Mutating a minibinder against a clostridial acyl carrier protein

The target is acyl carrier protein from Clostridia: MVGIKGVIQLPESIFAKIKPVLEEQFIFEGELTLKTRFLEDLGADSLDIVQLLSDLEDMFDIKMPPEDLVNIQTVGDIVDYIARHTSPAQ

The starting binder: SRRAAEARALRFLRLFLISYLEGYQNMSKEERHRQREERQRMFAELSDEELDALEELIQALLGRLRAAGASDRFARFVYFFYIIFLRRRRQ

Predicted complex (target, then binder):
Amino acid sequence: MVGIKGVIQLPESIFAKIKPVLEEQFIFEGELTLKTRFLEDLGADSLDIVQLLSDLEDMFDIKMPPEDLVNIQTVGDIVDYIARHTSPAQ
Amino acid sequence: SRRAAEARALRFLRLFLISYLEGYQNMSKEERHRQREERQRMFAELSDEELDALEELIQALLGRLRAAGASDRFARFVYFFYIIFLRRRRQ
Repeated sequence: MVGIKGVIQLPESIFAKIKPVLEEQFIFEGELTLKTRFLEDLGADSLDIVQLLSDLEDMFDIKMPPEDLVNIQTVGDIVDYIARHTSPAQ
Repeated sequence: SRRAAEARALRFLRLFLISYLEGYQNMSKEERHRQREERQRMFAELSDEELDALEELIQALLGRLRAAGASDRFARFVYFFYIIFLRRRRQ
């Protein structure tokens, strides 16, 4: 993890904000972690992803264009993306 | 037949489009879950010919949206529909 300064740039803080959004959107068994996979573990499809991204864009005041997200598989991947795009240096 | 495969593929795509237009985000968590399971079940039942037809429909739609310069919420939906389709088909 890069030592980026800023309250909402820490992975733990971002995950804590995302977790209730995922819990409201999906029914699933077990605990959400950074390793939770959107398709395989949560059963997400395109409708779910578009809704989630809209919520996250509003929450973090960022843009998440589809071409940036092609390799996103896990909650951790989204957390890392948000951390990189809420940094003042980015 | 190819026409039958295209019809089944279009019916599958319409399920996503209807949910999108009806305001999926305004549905209850339980209704979204039920519809998600139904769409997953229908996808699992598609034959290779039906999957080929579906891929062609998605690519044509995505091509039209890209040519129009569309980058709105609907264009995003079609893009992720294609990405997720490819992932699930390869599984």

All structures and outcomes here are computed predictions, not measurements, and real binding may differ.

1. What happens when the binder changes S to V at position 19, H to R at 33 and R to Q at 76? Predicted affinity falls, so the starting design remains the baseline. V19 gains contact with target L47, and R33 still meets target I27. The shorter, neutral Q76 may be the cost: it gives up a salt bridge to target E57, a hydrogen bond to the M64 backbone and contact with V50, although binder R73 takes over pairing with E57.

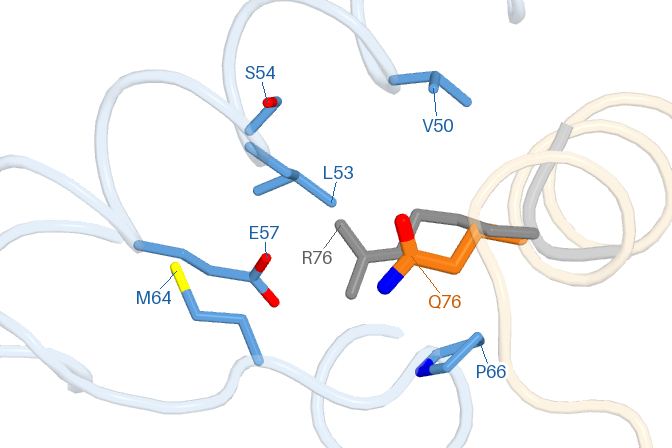
R to Q at position 76 (old side chain gray, new orange), with target V50, E57, M64 and P66 in blue. Dashes in these pictures mark polar contacts in a single prediction; only those that persist from model to model count as bonds in the text.

2. What about R to M at position 76 with F to Y at 77? The pair is predicted to be tolerated, without gain, and is not kept. M76 loses the bridge to target E57, while Y77 adds contact with target V50. Other contacts shift too, so gains and losses may cancel.

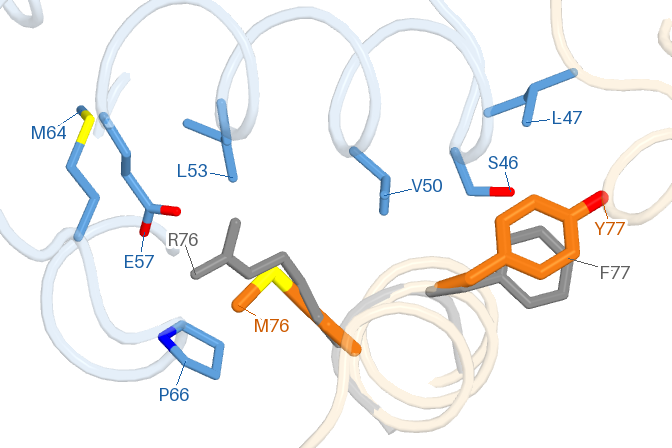
R to M at position 76 and F to Y at 77, with target L47, V50, E57 and P66.

3. Does L to Q at position 86 matter? Predicted binding is about the same, and the baseline stands. Neither side chain at this fourth-helix position steadily touches the target.

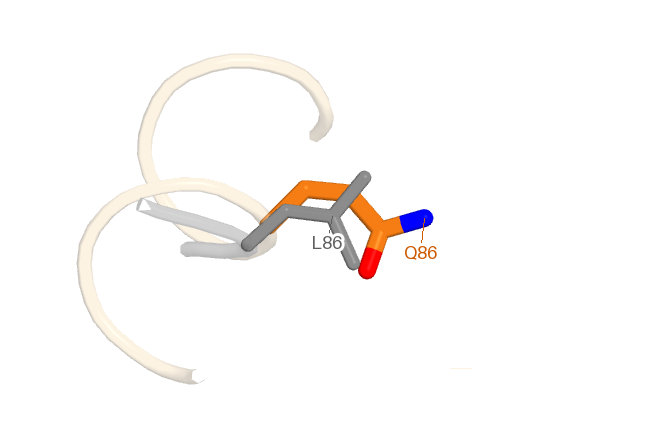
L to Q at position 86, with no target residue close enough to draw.

4. How do E to S at position 45 and Y to F at 79 fare? They are predicted to improve binding and enter the baseline. Binder position 45 makes no lasting target contact, and F79 rests against target P66 and V70 as Y79 did. Dropping a hydroxyl may suit that nonpolar patch, but the unchanged contacts cannot tell which mutation helps.

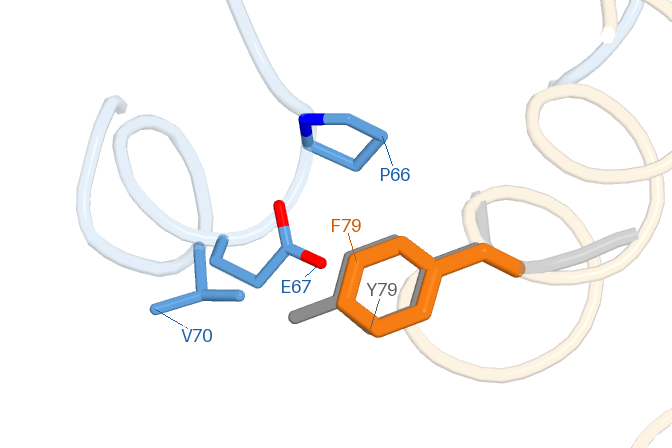
Y to F at position 79, with target P66, E67 and V70.

5. What follows from F to L at position 16, R to M at 32 and R to E at 39? This candidate is predicted to impair binding and is dropped. All three positions disengage: 16 from target D45 and L47, 32 from the target E24 backbone, and 39 from its salt bridge with D45. A negative charge near that aspartate is plausibly unfavorable, though its share is not isolated.

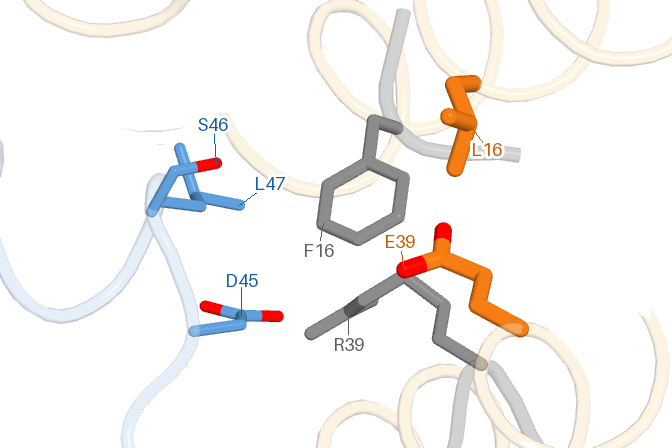
F to L at position 16 and R to E at 39, with target D45, S46 and L47.

6. And Y to F at position 24, F to A at 79 and F to Y at 81? Predicted affinity falls sharply. In the baseline, Y24 hydrogen-bonds to target D48, F79 covers target P66 and V70, and F81 meets target S46. The candidate cannot be placed reliably on the target, so its contacts offer no explanation.

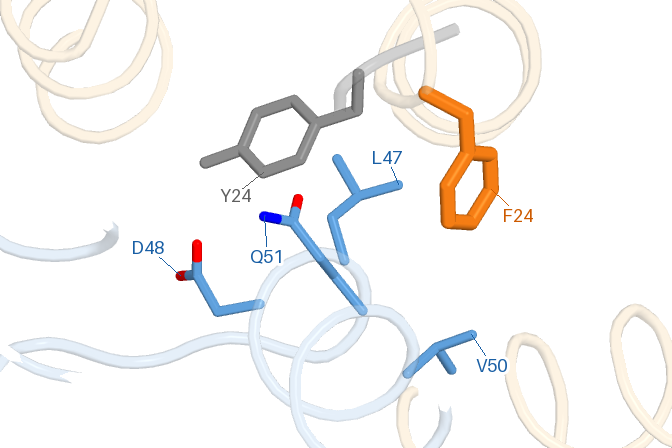
Y to F at position 24, overlaid on the baseline pose, with target L47, D48 and Q51.

7. What comes of S to V at position 19, K to E at 29 and R to P at 32? The set is predicted to be severely damaging, and no trustworthy bound arrangement emerges. Binder K29 and R32 previously bonded to the backbone of target E23 and E24. Glutamate may be repelled there, and proline may distort the binder's second helix.

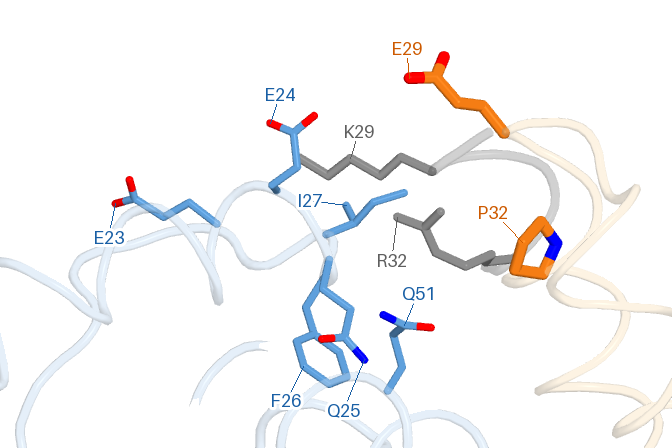
K to E at position 29 and R to P at 32, with target E23, E24 and I27.

8. What does F to D at position 81 do alone? It is predicted to impair binding greatly. D81 keeps contact with target S46 and even adds a hydrogen bond, but binder Q25 and R32 lose their holds on target Q51 and E24. The new bond apparently cannot repay swapping a large nonpolar ring for a charge.

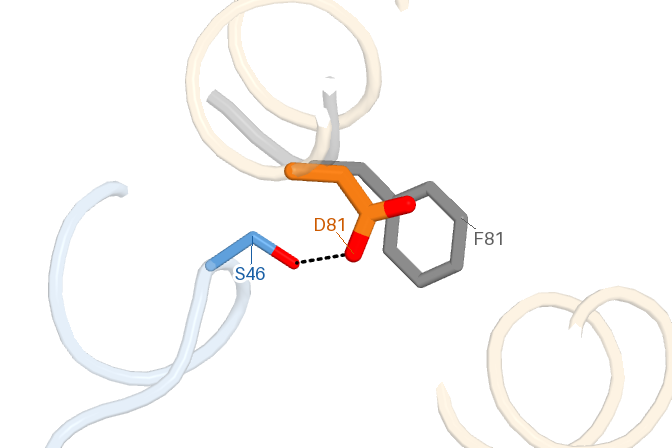
F to D at position 81, with target S46.

9. How does the binder respond to L to A at position 51? Predicted affinity falls. Neither residue has a stable target contact, so the interface does not explain it. The smaller side chain may loosen the binder's own packing around its third helix.

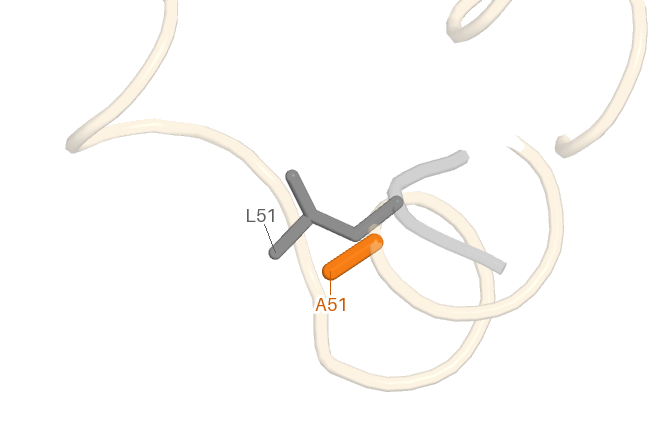
L to A at position 51, with no target residue within drawing range.

10. What is the effect of K to Q at position 29, F to H at 81 and R to K at 87? Together they are predicted to be highly damaging. Q29 adds hydrogen bonds to the backbone of target E24 and F26, and H81 bonds to target S46. However, K87 loses arginine's contact with target L39 and its bond to the I72 backbone. That loss, or polarity at 81, may outweigh the additions.

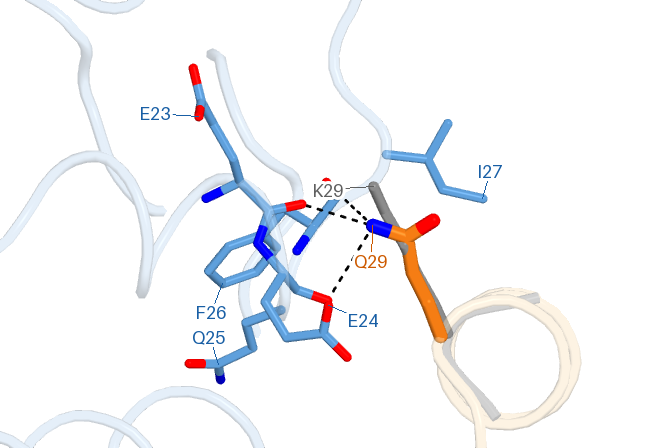
K to Q at position 29, with target E23, E24, F26 and I27.

11. Where do L to F at position 13, Y to A at 20 and I to V at 83 lead? Predicted affinity rises, making this candidate the baseline. Position 13 stays out of steady contact, while the smaller A20 and V83 only graze target L47 and V70, which their predecessors leaned on. The contacts do not explain the gain.

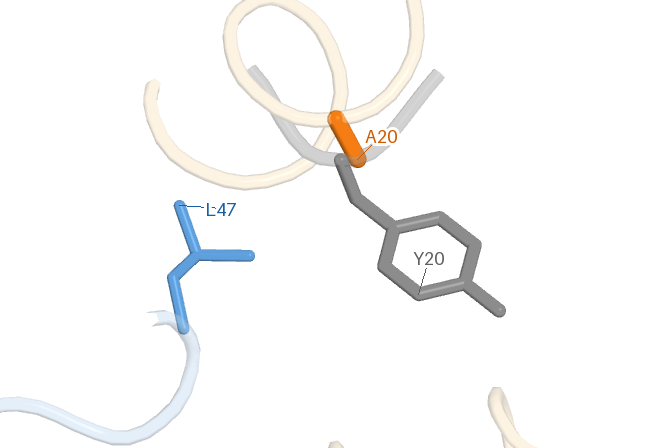
Y to A at position 20, with target L47.

12. What about Y to L at position 24, F to K at 81 and R to I at 87? They are predicted to impair binding severely, leaving the binder's placement uncertain. The new side chains cannot reproduce the hydrogen bonds from Y24 to target D48 or from R87 to the backbone of target V70 and I72. K81 also replaces a ring with a charge, and any of these changes could contribute.

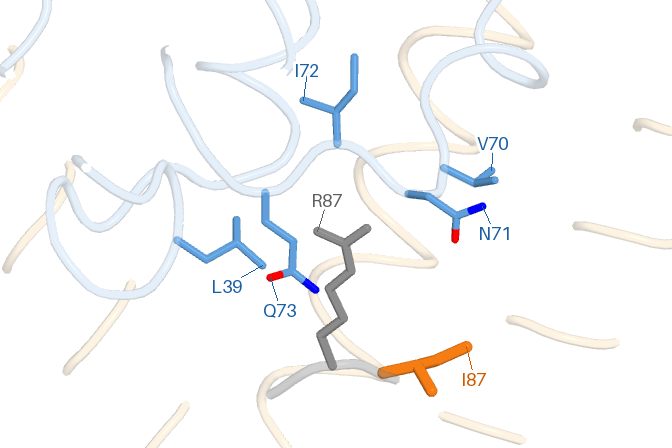
R to I at position 87, overlaid on the baseline pose, with target L39, V70 and I72.

13. How does F to Y at position 81 fare by itself? Predicted affinity falls steeply. Y81 still lies against target S46, but binder Y24 and Q25 lose packing with target D48 and Q51. Since only a hydroxyl is added, the site seems intolerant of polarity, and perhaps of extra bulk.

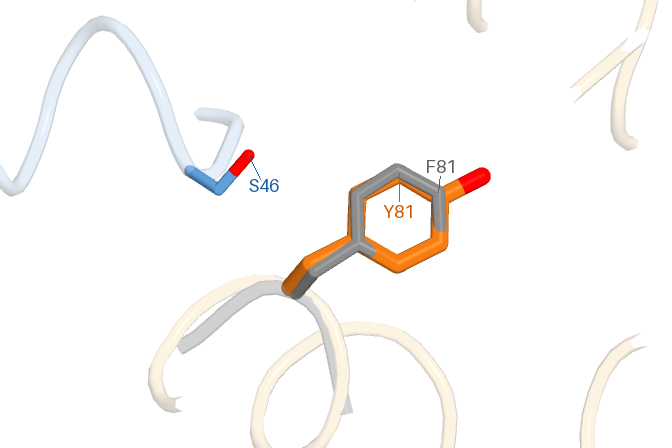
F to Y at position 81, with target S46.

14. What results from Q to H at position 40, F to L at 77 and F to E at 81? The combination is predicted to be very damaging. H40 preserves the bond to the target G43 backbone, and L77 adds contact with target V50. E81 trades packing against target S46 for a hydrogen bond and is the likeliest cause, given the result with aspartate.

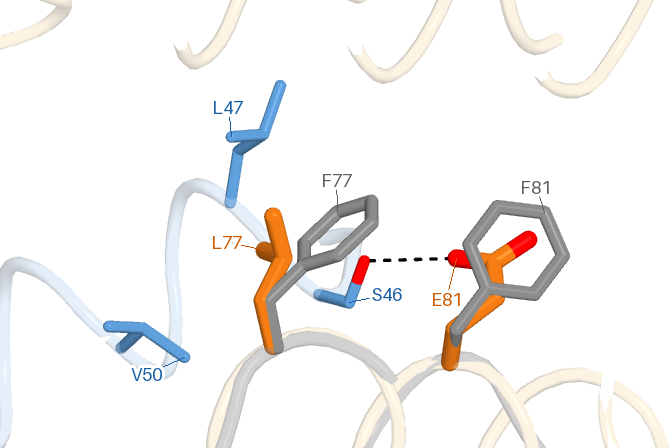
F to L at position 77 and F to E at 81, with target S46, L47 and V50.

15. What does Q to Y at position 25 bring? It is predicted to be advantageous and is carried forward. Glutamine in this binder loop touched only target Q51. Tyrosine also lies against target L47 and D48 and hydrogen-bonds to their backbone, so its ring and hydroxyl probably both contribute. Elsewhere, binder R73 gains a bond to target Q51, and binder F80 replaces F81 against target S46.

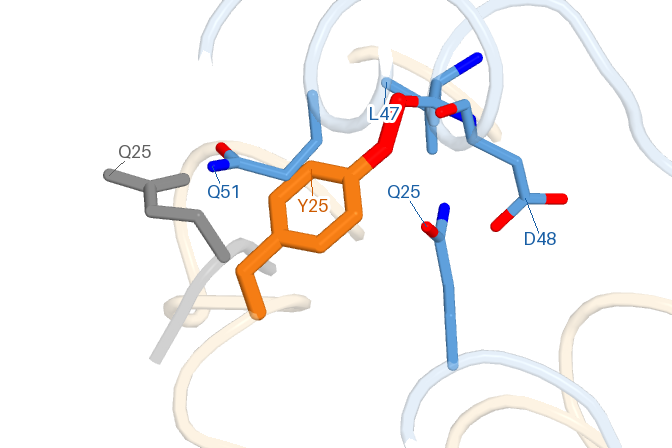
Q to Y at position 25, with target Q25, L47, D48 and Q51.

16. How do F to V at position 77 and L to K at 86 turn out? They are predicted to impair binding and are not kept. V77 exchanges packing against target S46 for a backbone hydrogen bond and reaches target V50, while position 86 remains disengaged. Binder F16, R32 and R73 lose interactions with target D45, E24 and Q51, suggesting that removing the ring shifts the fit.

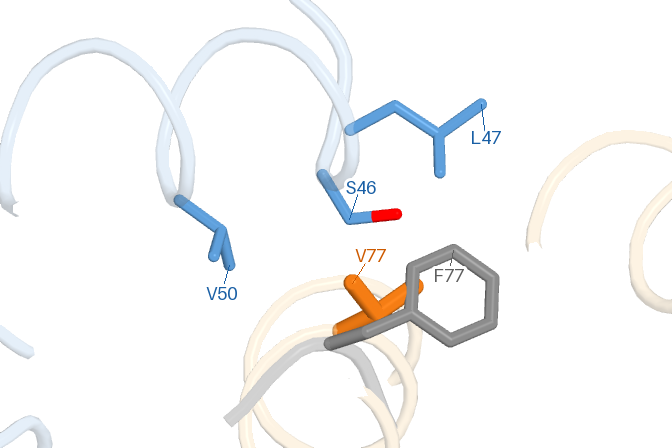
F to V at position 77, with target S46, L47 and V50.

The best design is candidate 15, which also carries the mutations of candidates 4 and 11. It is predicted to bind far better than the start, with a confidently modelled interface.

Its sequence: SRRAAEARALRFFRLFLISALEGYYNMSKEERHRQREERQRMFASLSDEELDALEELIQALLGRLRAAGASDRFARFVFFFYVIFLRRRRQ

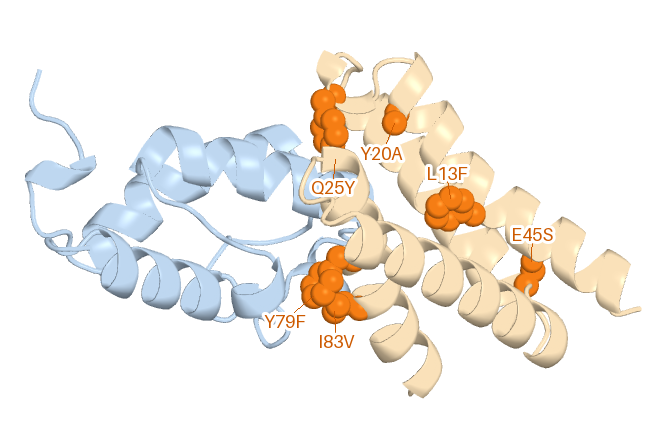
The final complex, with the target pale blue, the binder pale orange and side chains that differ from the start as orange spheres.

The predictions favor a binder that covers the target's nonpolar surface with aromatic rings: F16, Y24, Y25 and F77 around target L47, F79 on target P66 and V70, and F80 against target I49, L53 and L69. Tyrosine at 25 is the only gain traced to a single mutation. Around these rings, binder R36, R39, R76 and R87 pair with target D48, D45, E57 and E40, respectively, although methionine at 76 is tolerated alongside Y77.

They also favor keeping binder F81 and L51, which may support the fold, since neither steadily contacts the target in the best design. Polar or charged replacements at 81, even tyrosine, are the clearest thing to avoid. Acidic residues at 29 or 39, proline at 32 and valine at 77 also look unfavorable, though each appears only alongside other mutations.